Student: The target is an RNA-binding S4 domain-containing protein from Alphaproteobacteria: MRVDRLLVCLRFARTRSAALSLIETRALRRNRKHVLRGSEQVRIGDVLTIAMGQQVRVIELLSLPERRGPPVEARSHYREVDGSGLDPKGQNTIGASPPVPGVLSGDSEDRF

The starting nanobody, numbered sequentially, is: EVQLVESGGGLVQPGGSLRLSCAASGGDSSFSFAGWFRQAPGKEREFVAAIDTDEGSIAYADSVKGRFTISADNSKNTAYLQMNSLKPEDTAVYYCAKPGGGGLGDWGQGTLVTVSS

Tutor: Every structure and change in binding here is predicted, not measured.

Student: The first candidate is G101->K in the binder's CDR3, where glycine has no steady contact. Is it predicted to bind weaker or stronger?

Tutor: Probably neither, so the starting sequence remains the working design. The pose shifts, but lysine only grazes the target's E80, apparently too little to help.

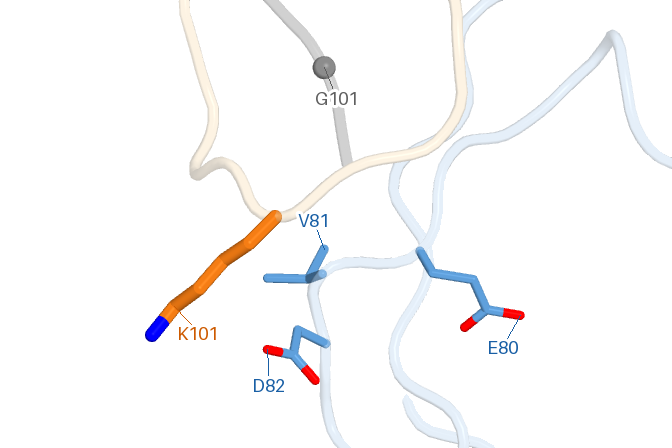
G101->K near the target's E80, V81 and D82, with the old side chain gray, the new orange and the target blue. Only one of the repeated predictions is pictured each time, with dashes for its possible hydrogen bonds; only those that persist from model to model count as bonds in the text.

Student: Imagine D28->T + I58->V. D28 in CDR1 has no lasting contact, and I58 in CDR2 brushes the target's V72. How would predicted affinity compare?

Tutor: Higher, in the prediction, so both are kept. Their own contacts are unchanged and don't explain it. The pose shifts, and the binder's R45 gains a hydrogen bond to the target's L62 backbone, which may contribute.

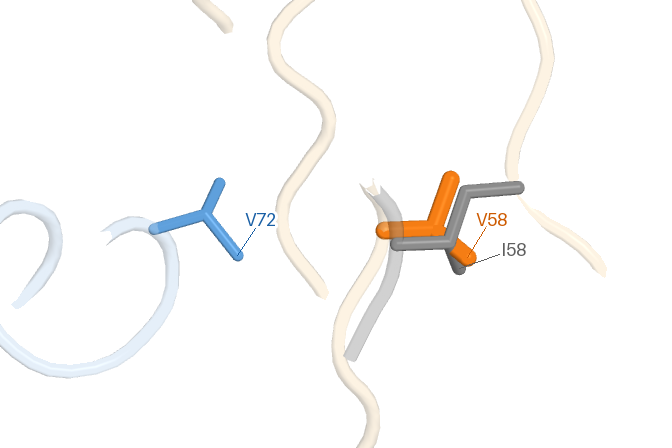
I58->V beside the target's V72.

Student: Evaluate F33->Y + A50->R + G103->W. F33 in CDR1 rests on the target's V72, R75 and S76; A50 in CDR2 grazes V72 and S76, and G103 in CDR3 grazes R79.

Tutor: A far worse binder is predicted, with no reliable pose. Three larger side chains may crowd the interface, but none can be singled out.

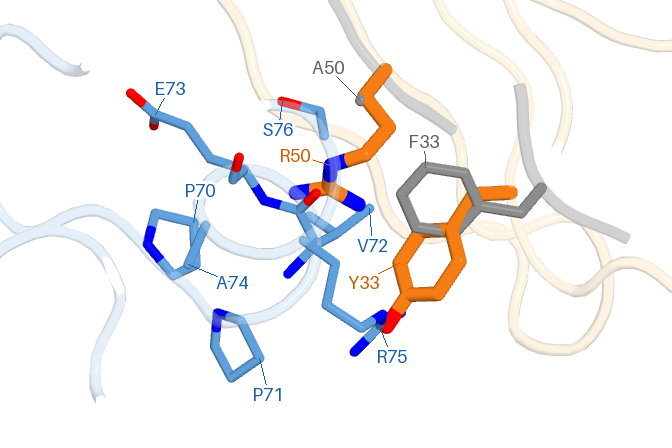
F33->Y + A50->R against the target's stretch from P70 to S76.

Student: What does F33->N alone, replacing that ring on the target's V72, R75 and S76, do to complex formation?

Tutor: It is predicted to be strongly disfavoured, again without a credible pose. A polar amide probably covers the greasy V72 poorly in this design.

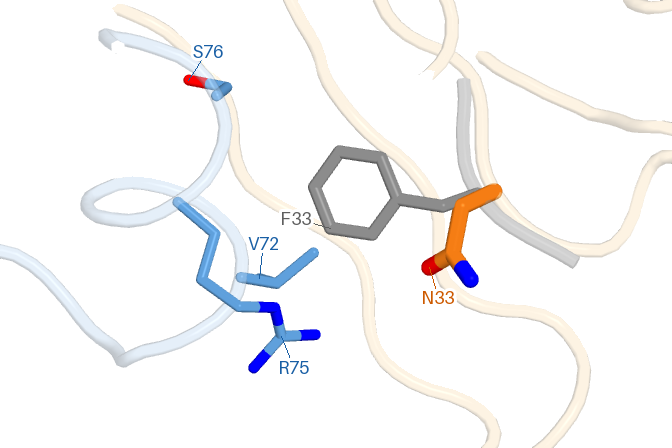
F33->N with the target's V72, R75 and S76.

Student: Is P99->I + G101->K + L104->V in CDR3 expected to bind weaker or stronger? P99 lies against the target's S76, G101 is free, and L104 skims the target's L62.

Tutor: Stronger, by prediction, and all three join the working design. I99 packs against the target's V72, R75 and S76, while F33 loses V72 and S76. V104 meets the target's L62 and S76 and forms backbone-to-backbone hydrogen bonds with R75 and Y78. K101 only grazes R75 and did little alone, so I suspect the two branched hydrophobic residues.

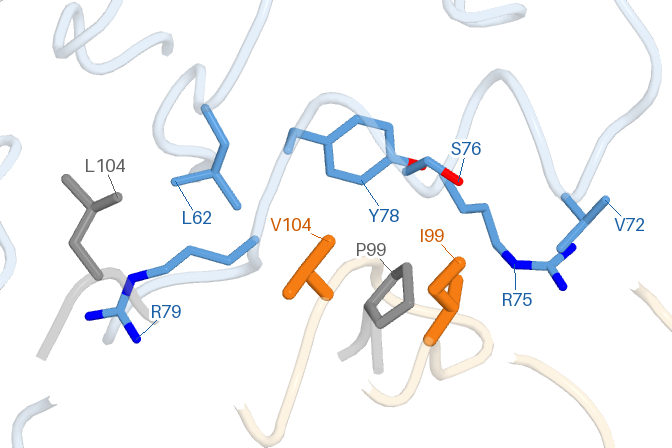
L104->V + P99->I among the target's L62, V72, R75, S76 and Y78.

Student: Suppose only G102->Y differs. That CDR3 glycine makes a backbone-to-backbone hydrogen bond with the target's E80. What happens to the computed affinity?

Tutor: Predicted affinity rises, so tyrosine stays. It packs against the target's R57 and E80, and its backbone now bonds to R57. The ring plausibly covers the aliphatic stretches of those long side chains, which glycine cannot do.

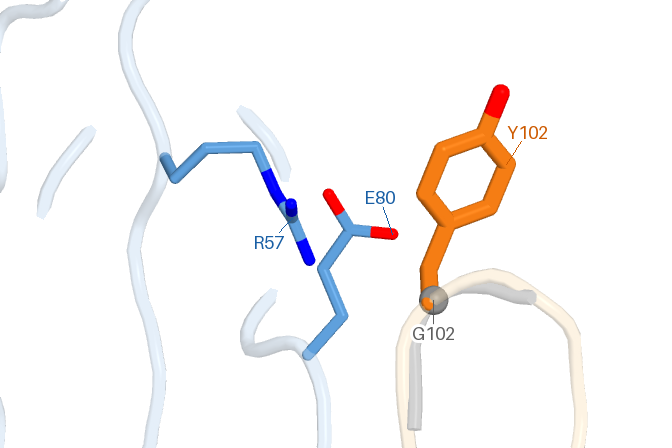
G102->Y with the target's R57 and E80.

Student: Is Y102->E, replacing that ring on the target's R57 and E80, better, worse or equivalent?

Tutor: Worse, by prediction. Glutamate finds no steady partner, and in the shifted pose V104 loses its bond to the target's R75. Lost packing and repulsion from E80 could both matter.

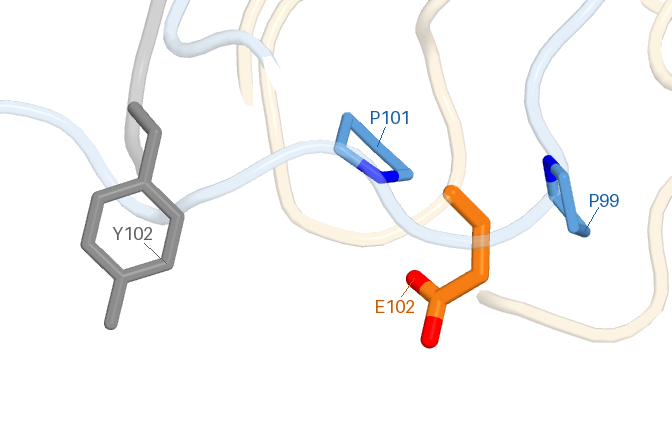
Y102->E with the target's P99 and P101.

Student: Predict complex formation for S29->A in CDR1 + G105->S in CDR3. Neither old residue holds a target contact.

Tutor: It is predicted to be favoured, and both carry forward. Neither new residue makes steady contact either, so the contacts offer no explanation.

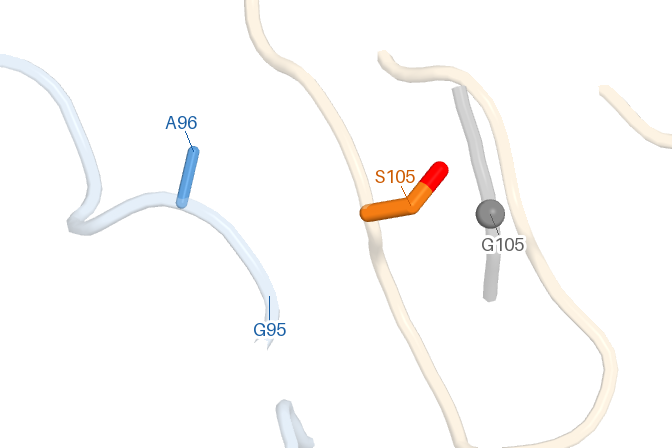
G105->S near the target's G95 and A96.

Student: Is predicted binding weaker or stronger with V104->P + S105->G? S105 is free, while V104 packs against the target's L62 and S76 and bonds to the R75 and Y78 backbone.

Tutor: Much weaker, as modelled. P104 merely brushes the target's R79, and the pose moves. Proline has no backbone NH to donate and restricts the loop. It is the likelier cause, since earlier working designs tolerated G105.

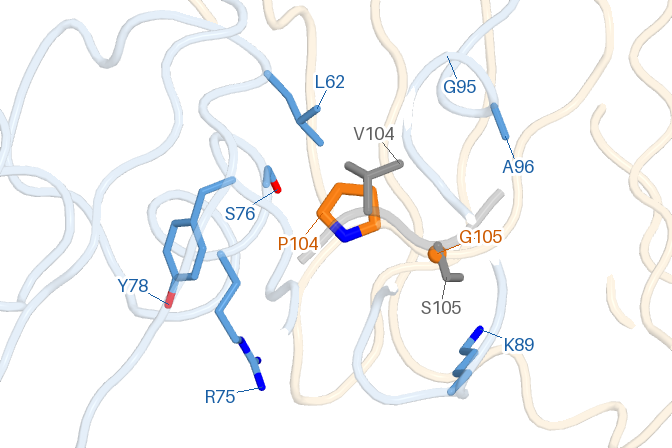
V104->P + S105->G with the target's L62, R75, S76 and Y78.

Student: Imagine D54->Y, at a CDR2 position with no regular target contact. How does the modelled affinity compare?

Tutor: It is expected to be comparable, so D54 stays. The pose shifts, but the ring finds nothing to settle against.

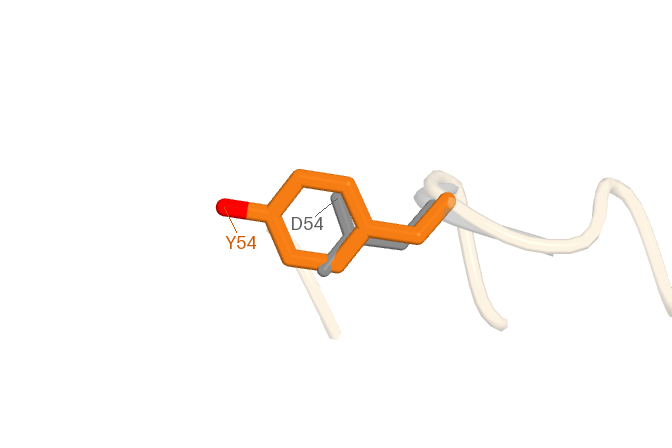
D54->Y, with no target residue close enough to draw.

Student: How would you rate D52->V + I99->T? D52 in CDR2 touches the target's V72, and I99 covers V72, R75 and S76.

Tutor: As a much worse binder in the prediction, with no dependable pose. Threonine makes a central packing residue smaller and more polar, and valine removes an acid that can pair with the target's R75. Either could be responsible.

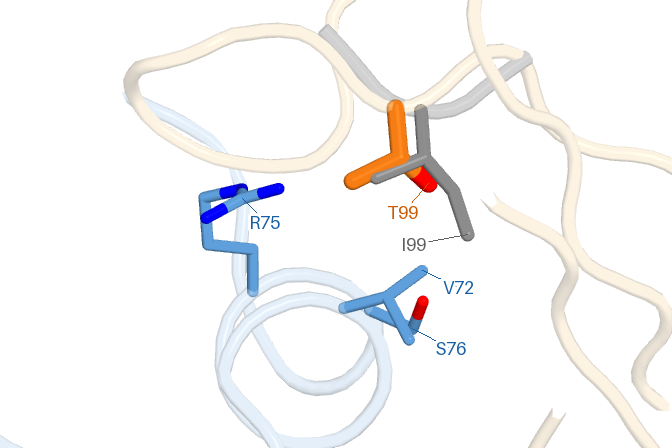
I99->T with the target's V72, R75 and S76.

Student: What about complex formation with I99->D + K101->W? I99 covers that same patch, and K101 just reaches the target's R75.

Tutor: It is predicted to be heavily disfavoured. W101 packs against the target's L62 in a shifted pose, but D99 has no steady contact, and G100 and V104 lose their bonds to the target's R75. A charge probably suits this packing site badly, though tryptophan may share the blame.

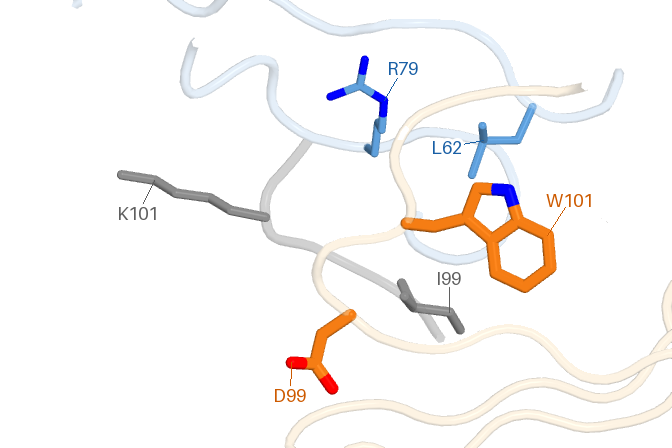
K101->W + I99->D with the target's L62 and R79.

Student: V58 now grazes the target's P70. Is V58->T predicted to bind weaker or stronger?

Tutor: Roughly equally, in the prediction, so valine remains. T58 makes no lasting contact, and gains and losses elsewhere seem to cancel as the pose shifts.

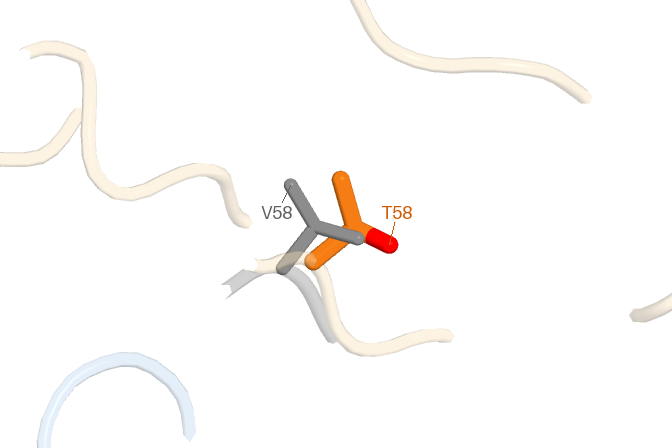
V58->T, with no target residue close enough to draw.

Student: Consider I99->V + G100->Y + Y102->F. I99 covers the target's V72, R75 and S76, G100's backbone bonds to R75, and Y102 now rests on E80. How does predicted affinity compare?

Tutor: It is computed to be lower. V99 and Y100 keep those contacts, but F102 only skims the target's R57, R75, Y78 and E80, and the binder's W107 leaves L62. Looser seating of the loop may explain it, though no single mutation is isolated.

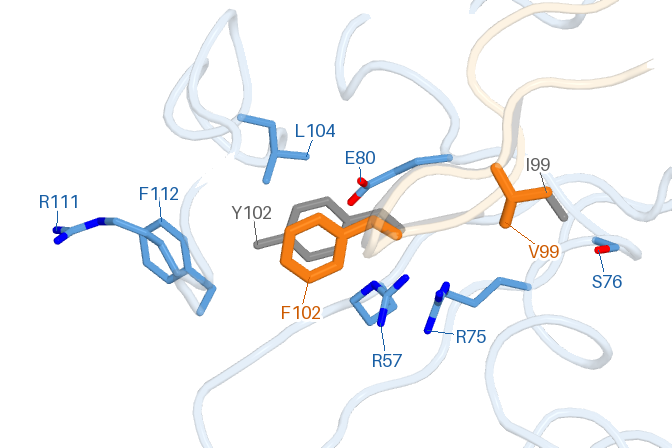
Y102->F + I99->V with the target's R57, R75, S76 and E80.

Student: Evaluate G56->D in CDR2, where glycine has no steady partner.

Tutor: It is predicted to be equivalent and isn't kept. Aspartate also stays off the target, so its charge presumably has nothing to act on.

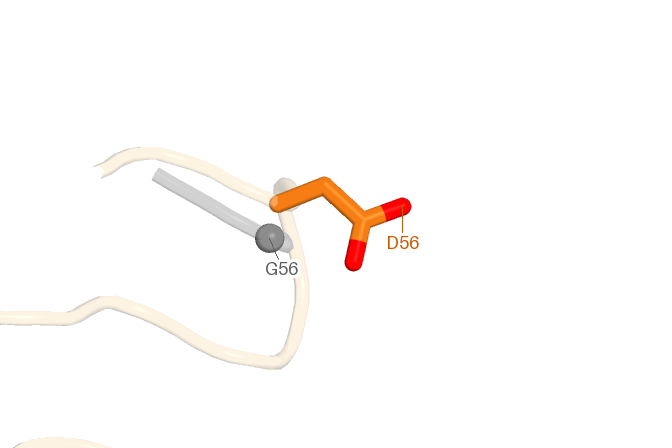
G56->D, with no target residue close enough to draw.

Student: Predict the effect of F33->I + Y102->N. F33 now packs against the target's V72, and Y102 against E80.

Tutor: Complex formation is predicted to be disfavoured. I33 still meets V72, and N102 packs against and hydrogen-bonds to E80, but the shifted pose takes the binder's D52 and I99 off V72. The new bonds apparently don't make up for the lost packing.

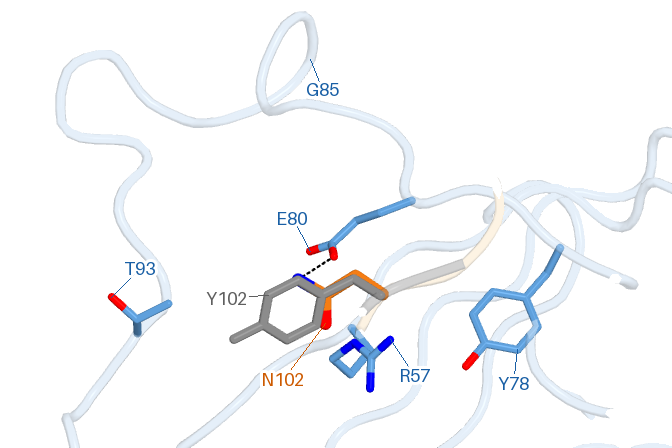
Y102->N with the target's R57, Y78 and E80.

Student: Is F33->A, removing the ring on the target's V72, expected to bind weaker or stronger?

Tutor: Stronger, as computed, and it becomes the working design. A33 only brushes V72, but the pose adjusts: D52 gains a salt bridge with the target's R75, and Y102's backbone bonds to R57. With I99 covering the patch, the ring may be dispensable. Asparagine was both polar and tried before I99 arrived, which could explain the contrast.

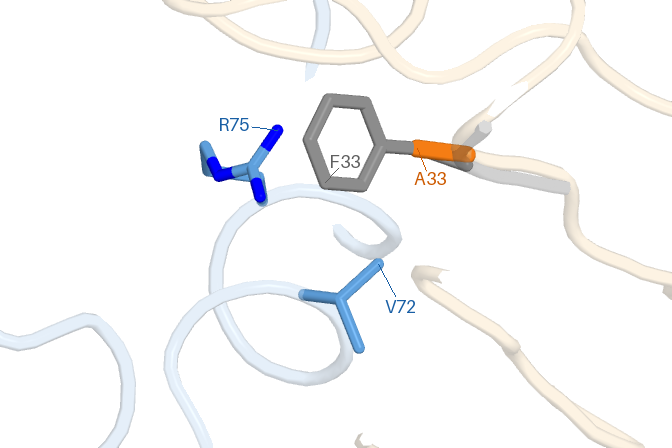
F33->A with the target's V72 and R75.

Student: Imagine A59->H + G100->S. A59 in CDR2 sits against the target's P70 and E73, and G100's backbone bonds to R75. How would the expected affinity compare?

Tutor: Predicted affinity is lower. Both positions keep their contacts, but the pose shifts and D52 loses its salt bridge with the target's R75. Added bulk at either site may nudge the binder out of place.

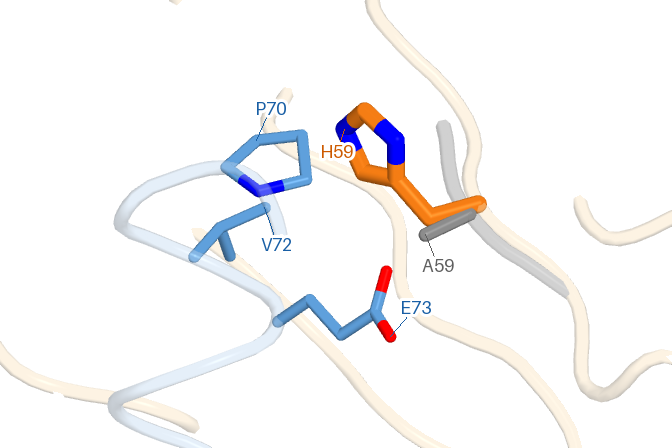
A59->H with the target's P70, V72 and E73.

Student: Which design is best overall?

Tutor: The working design after F33->A, predicted to bind far better than the start, with a confidently modelled interface. It carries D28->T + S29->A + F33->A + I58->V + P99->I + G101->K + G102->Y + L104->V + G105->S.

Its sequence is: EVQLVESGGGLVQPGGSLRLSCAASGGTASFSAAGWFRQAPGKEREFVAAIDTDEGSVAYADSVKGRFTISADNSKNTAYLQMNSLKPEDTAVYYCAKIGKYGVSDWGQGTLVTVSS

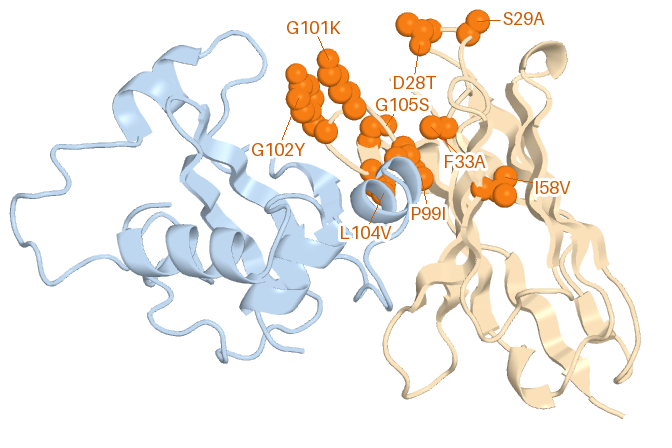
The final complex, with the target pale blue, the binder pale orange and side chains that differ from the start as orange spheres.

Student: So what does this target want from a binder?

Tutor: The predictions favor hydrophobic cover on the target's helix around V72, R75 and S76, supplied by the binder's I99 and V104, with V104's backbone free to bond to R75 and Y78. They favor tyrosine at binder position 102, against the target's R57 and E80, and alanine at 33 once I99 is present, with D52 paired to the target's R75.

The binder's framework carries the rest: F37 and F47 pack against the target's S76, W107 and R45 engage L62, and Y60 and D62 bond to R67.

The predictions argue against an acid at binder position 102 and, in the earlier design, asparagine at 33. Less certainly, since these came in combinations, avoid polar residues at 99, proline at 104, and extra bulk at 50, 59 and 100. The mutations tried at 54 and 56, away from the target, offer no predicted gain.